# Refining an antibody against a carboxypeptidase regulatory-like domain-containing protein

The target, a carboxypeptidase regulatory-like domain-containing protein from Blastopirellula: MPKTNFTNRKPLCSAARSSLWVCGLLAFAGCGGSTYDVAPVKGQVTLDGEPIPQTSVMFLPDSGRPAVAITDEQGNYELAYTRDSRGAPPGIYRVEISTAALLSFPKPSDEKFPARYNTETELVYEVKDEINLIDFHLQKK

The starting antibody Fv, numbered sequentially along each chain: VH: EVQLQQSGTVLARPGASVKMSCEASGYSLTNHMVHWVKQRPGQGLEWIGAIKPAFLFVSYIQKFKGKAKLTAVTSTTSVYMELSSLTNEDSAVYYCTLYDNKTGRAYWGQGTLVTVSA VL: EIVLTQSPVTLSVTPGDSVSLSCRASRDIDSYFHWFQQTSHESPRLLIKYATELASGIPSRFSGSGSGTDFTLSINSVETEDFGMYFCQQGYFRQFTFGGGTKLEIK

Every structure and binding outcome here comes from computation rather than experiment.

## Design 1

With heavy-chain F to Q at position 55 and Y to F at position 99, predicted binding drops sharply. Heavy-chain F55 originally packs against target S56, M58, V68 and L102, and Y99 against target F105. The variant has no reliable pose, but polar glutamine seems a poor match for that largely greasy first patch.

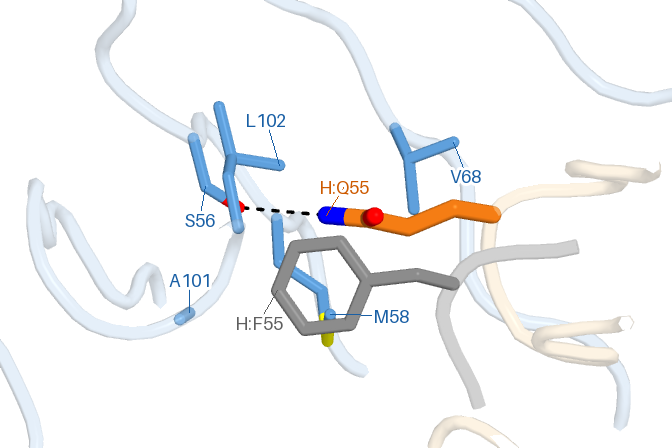
Heavy-chain F to Q at position 55 near target M58, V68 and L102, with the old side chain gray, the new one orange and target residues blue. The close-ups each come from a single predicted structure, whose polar contacts are dashed; some don't hold up in repeat predictions, and the text doesn't count them.

## Design 2

Once heavy-chain Y to I at position 99 and light-chain H to Y at position 34 go in, binding is expected to decrease relative to the running best. Both original residues touch target F105. The new arrangement is uncertain, though isoleucine may miss the broad contact a ring offers.

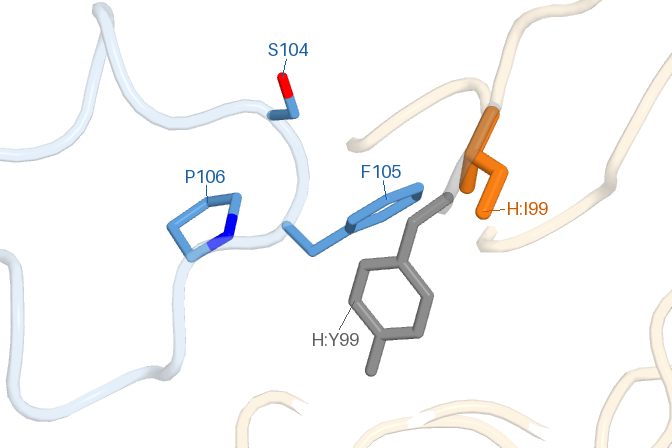
Heavy-chain Y to I at position 99 beside target S104, F105 and P106.

## Design 3

Modeling suggests that heavy-chain F to V at position 55 and Y to L at position 99 cost affinity. Two rings give way to smaller aliphatic groups, which might leave gaps at target L102 and F105. No dependable pose emerges to check this.

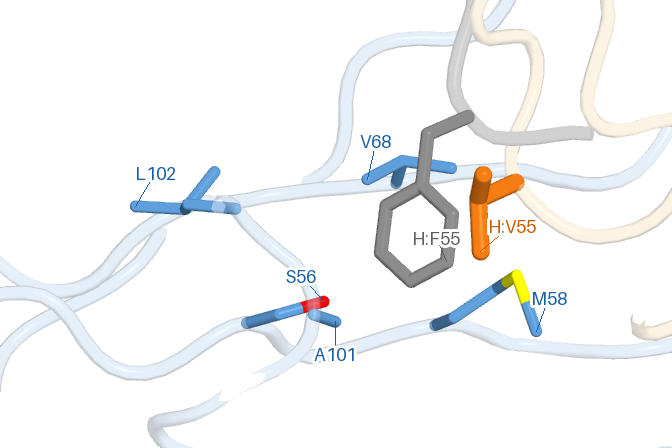
Heavy-chain F to V at position 55 near target M58, V68 and L102.

## Design 4

With heavy-chain L to Y at position 56 and Y to R at position 99, the binder is expected to bind less tightly. Heavy-chain L56 only grazes target R65 and Y81, while the arginine brings charge to a position facing hydrophobic target F105. The complex is unresolved, but replacing heavy-chain Y99 is the common thread in the losses so far.

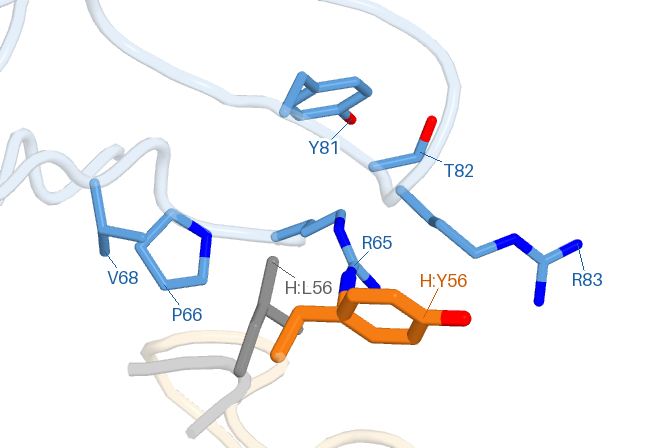
Heavy-chain L to Y at position 56 near target R65, Y81 and R83.

## Design 5

Light-chain H to Y at position 34 and F to Q at position 93 are thought to leave the binder about as able to bind. The tyrosine keeps the packing on target F105 and adds a hydrogen bond to its backbone, while the glutamine gives up a faint touch on target L103 and S104. Neither is kept. The tolerated tyrosine points to the heavy-chain substitution as the likelier problem in design 2.

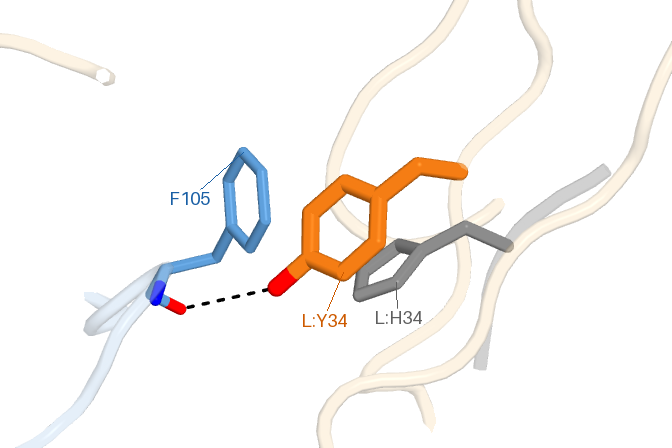
Light-chain H to Y at position 34 beside target F105.

## Design 6

With heavy-chain Y to I at position 99, plus light-chain Y to E at position 32 and H to I at position 34, computed binding falls steeply. Two rings that touch target F105 disappear, as does the tyrosine that packs on target K107 and hydrogen-bonds to target D110. Glutamate could repel that aspartate, although the pose is too uncertain to tell.

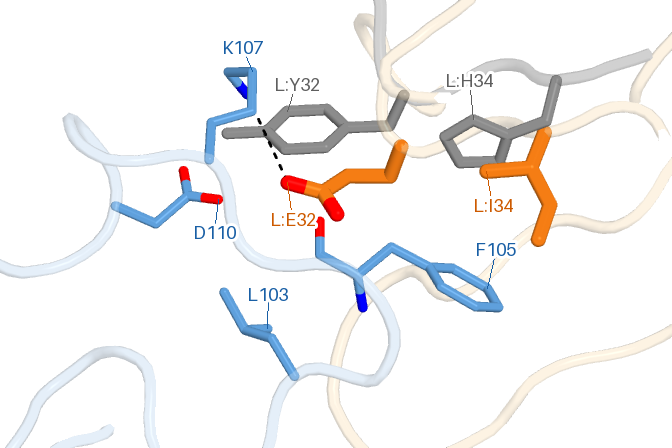
Light-chain Y to E at position 32 and H to I at position 34 near target F105, K107 and D110.

## Design 7

Once light-chain Y to F goes in at both positions 32 and 50, binding is expected to decrease greatly. Light-chain Y32 hydrogen-bonds to target D110, and Y50 to the backbone of target P106. The variant cannot be placed reliably, but since only two hydroxyls are removed, polar contact probably matters at one or both sites.

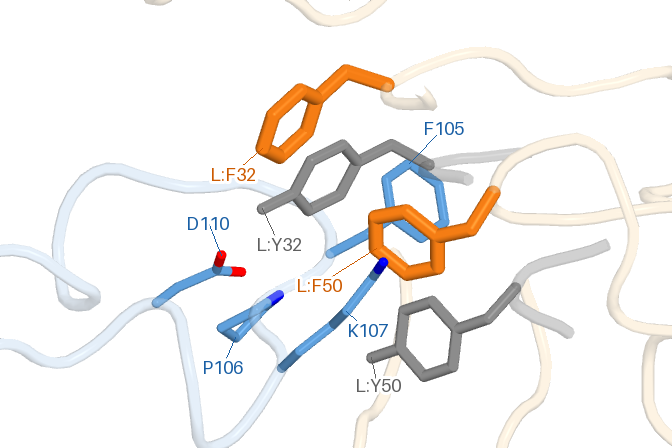
Light-chain Y to F at positions 32 and 50 near target P106, K107 and D110.

## Design 8

Modeling suggests that heavy-chain L to D at position 56 and light-chain F to L at position 93 roughly preserve affinity. The aspartate trades glancing contacts for a salt bridge with target R83, and the leucine finds no lasting partner. The cost of stripping water from the charges may offset the bridge. The starting design remains the running best.

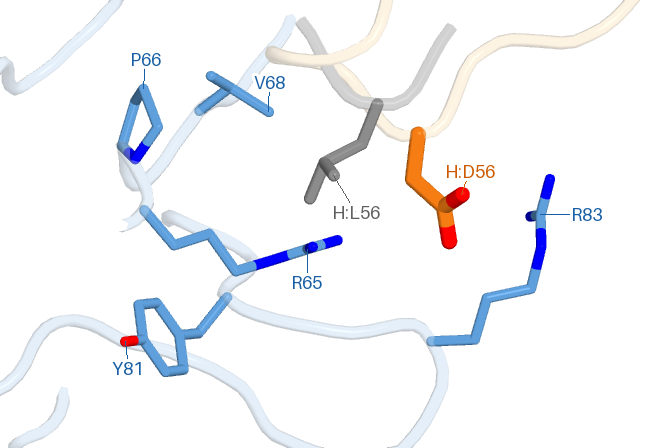
Heavy-chain L to D at position 56 near target R65 and R83.

## Design 9

With heavy-chain F to L at position 55 and light-chain R to T at position 94, the binder is expected to bind much more tightly. Leucine covers the same four target residues as phenylalanine, and threonine packs on target L102, which arginine only brushed.

Nearby, heavy-chain L56 settles against target V68 and A80, and heavy-chain F57 against target I70. Light-chain D30 loses its salt bridge to target K107, and light-chain Y50 its packing on target P106. A snugger hydrophobic fit may outweigh those losses. Both substitutions carry forward.

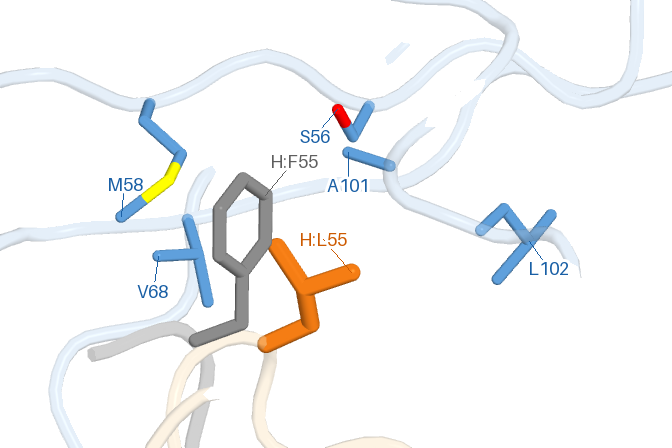
Heavy-chain F to L at position 55 near target S56, M58, V68 and L102.

## Design 10

Light-chain S to D at position 31 and F to I at position 93 are predicted to leave the binder better able to bind. Neither old residue holds a stable contact in the running best. Aspartate now supplies a salt bridge to target K107, isoleucine packs on target Q54 and L102, and light-chain Y92 gains contact with target L103. Charge pairing and packing could both contribute, and both substitutions are kept.

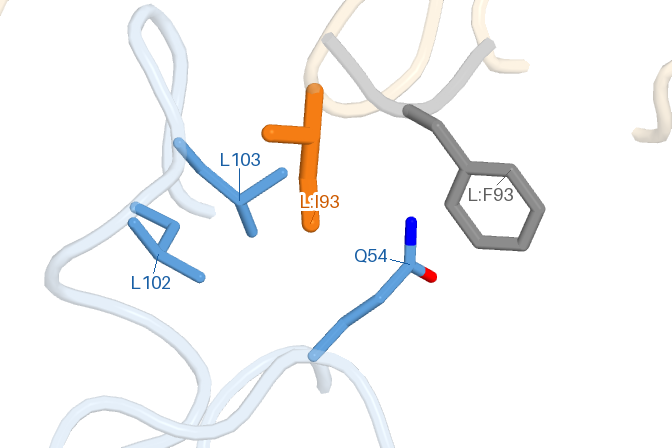
Light-chain F to I at position 93 near target Q54, L102 and L103.

## Design 11

With heavy-chain M to Q at position 33 and L to E at position 56, plus light-chain Y to M at position 92, predicted binding goes down a long way. The originals pack, respectively, on target L102, on target V68, A80 and T82, and on target L103. No trustworthy pose results, but making two packing residues polar plausibly hurts.

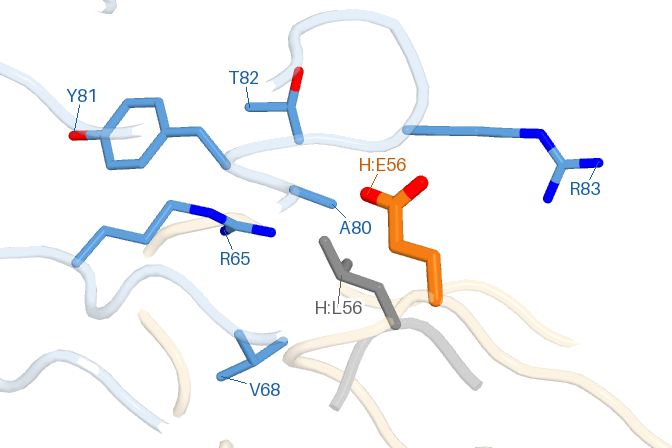
Heavy-chain L to E at position 56 near target V68, A80 and T82.

## Design 12

Once heavy-chain A to I at position 54 joins light-chain Y to N at position 50 and A to Q at position 55, binding is expected to increase greatly. Isoleucine packs on target M58 and P66, where alanine barely reached the surface. Asparagine keeps the hydrogen bond that tyrosine makes to the target F105 backbone in the running best, along with the packing on target K107. It gives up packing on target F105 and a hydrogen bond to target D110.

The smaller residue may make room for light-chain K49, which now packs on target F105 and hydrogen-bonds to the target P106 backbone. Light-chain I93 also reaches target L103, while light-chain Y32 stops packing on target K107. Light-chain position 55 has no stable contact before or after. All three substitutions carry forward, their individual shares unknown.

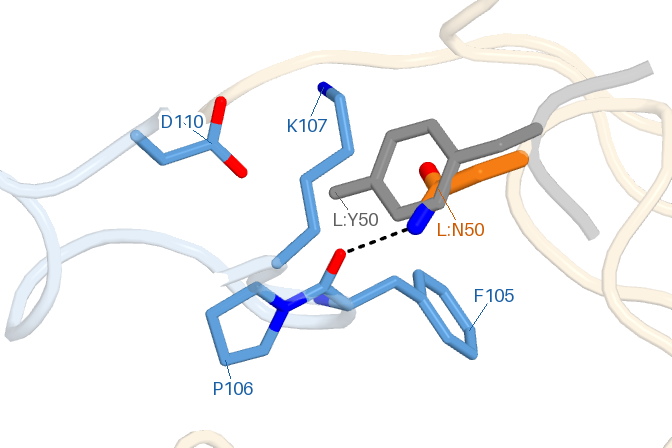
Light-chain Y to N at position 50 near target F105, P106, K107 and D110.

## Design 13

Modeling suggests that heavy-chain L to V at position 55 and F to Y at position 57, with light-chain F to Y at position 96, lose a great deal of affinity. Valine, apparently too short, no longer reaches target S56 or L102. Heavy-chain Y57 still packs on target I70, but light-chain Y96 only skims target F105, where phenylalanine packed. The hydrogen bond from light-chain K49 also disappears.

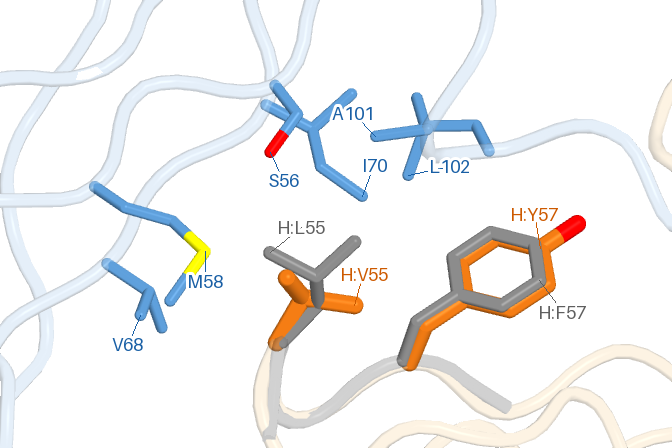
Heavy-chain L to V at position 55 and F to Y at position 57 near target M58, V68, I70 and L102.

## Design 14

With light-chain N to K at position 50 and I to V at position 93, the binder is expected to bind far less tightly. Lysine retains the hydrogen bond to the target F105 backbone but leaves target K107, perhaps through charge repulsion. Valine, one carbon smaller than isoleucine, loses the packing on target Q54, L102 and L103.

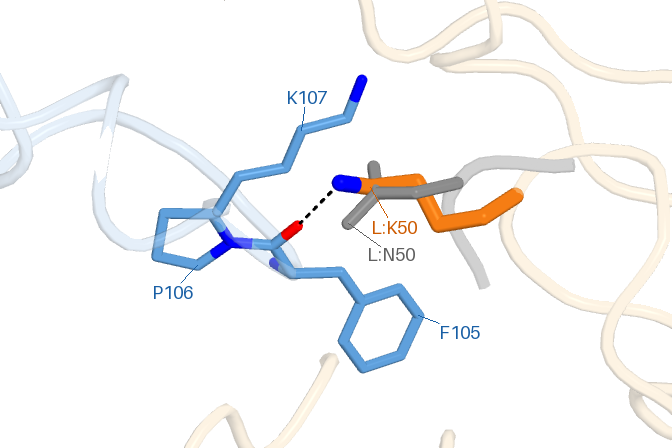
Light-chain N to K at position 50 near target F105, P106 and K107.

## Design 15

Light-chain Y to F at position 32 and N to W at position 50 are thought to leave the binder less able to bind. Phenylalanine packs on target L103 and D110 but cannot hydrogen-bond to the latter. Tryptophan keeps asparagine's contacts and adds packing on target F105, yet light-chain K49 loses its hold on target F105 and P106, possibly through crowding. Light-chain D31 also ends up near the like charge of target D110.

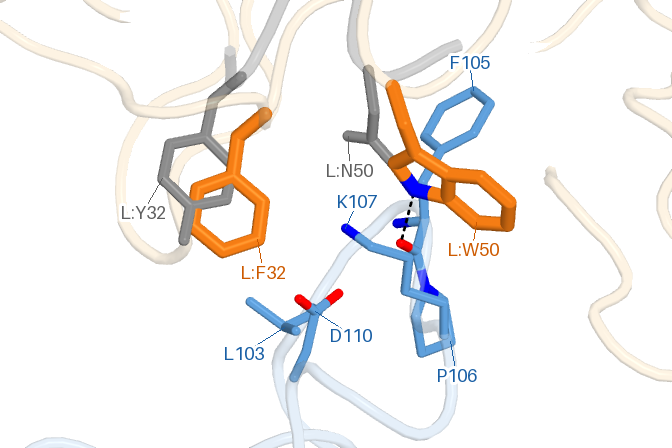
Light-chain N to W at position 50 and Y to F at position 32 near target F105, K107 and D110.

## Design 16

With heavy-chain I to T at position 54, L to V at position 55 and F to M at position 57, computed binding drops heavily. The originals cover target M58, P66, V68, I70 and L102. The variant's placement is unreliable, but three smaller side chains probably leave this hydrophobic surface underfilled.

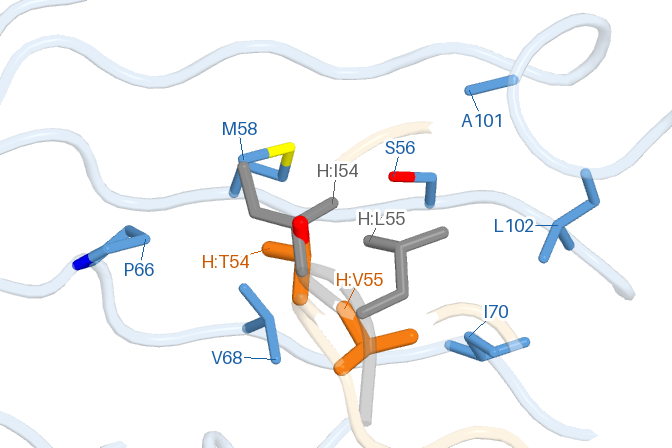
Heavy-chain L to V at position 55 and I to T at position 54, laid onto the earlier design's pose near target M58, P66, V68 and L102.

## What the target wants

Design 12 is the overall best, with a confidently modeled interface and far stronger predicted binding than the start: VH: EVQLQQSGTVLARPGASVKMSCEASGYSLTNHMVHWVKQRPGQGLEWIGAIKPILLFVSYIQKFKGKAKLTAVTSTTSVYMELSSLTNEDSAVYYCTLYDNKTGRAYWGQGTLVTVSA VL: EIVLTQSPVTLSVTPGDSVSLSCRASRDIDDYFHWFQQTSHESPRLLIKNATELQSGIPSRFSGSGSGTDFTLSINSVETEDFGMYFCQQGYITQFTFGGGTKLEIK

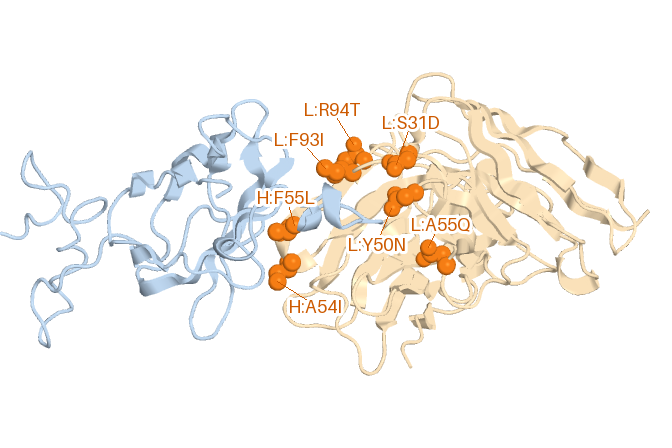
The whole final complex, with the target pale blue, the binder pale orange and side chains that differ from the start as orange spheres.

The substitutions were all made in groups, so preferences at single positions are inferences. Against target M58, P66, V68, I70 and L102, the predictions favor well-fitted hydrophobic side chains: heavy-chain M33, I54, L55, L56 and F57. Light-chain Y92 and I93 extend this packing to target L103 and Q54.

Around target F105, they favor keeping the rings of heavy-chain Y99 and light-chain F96, with histidine or tyrosine at light-chain position 34. The neighboring target backbone takes hydrogen bonds from light-chain K49 and a compact N50. Target K107 suits an acidic partner, light-chain D31, and target D110 suits the hydroxyl of light-chain Y32.

The predictions argue against replacing heavy-chain Y99 or light-chain Y32, putting valine at heavy-chain position 55 or light-chain position 93, and placing lysine or tryptophan at light-chain position 50. They also discourage swapping established hydrophobic contacts for polar side chains.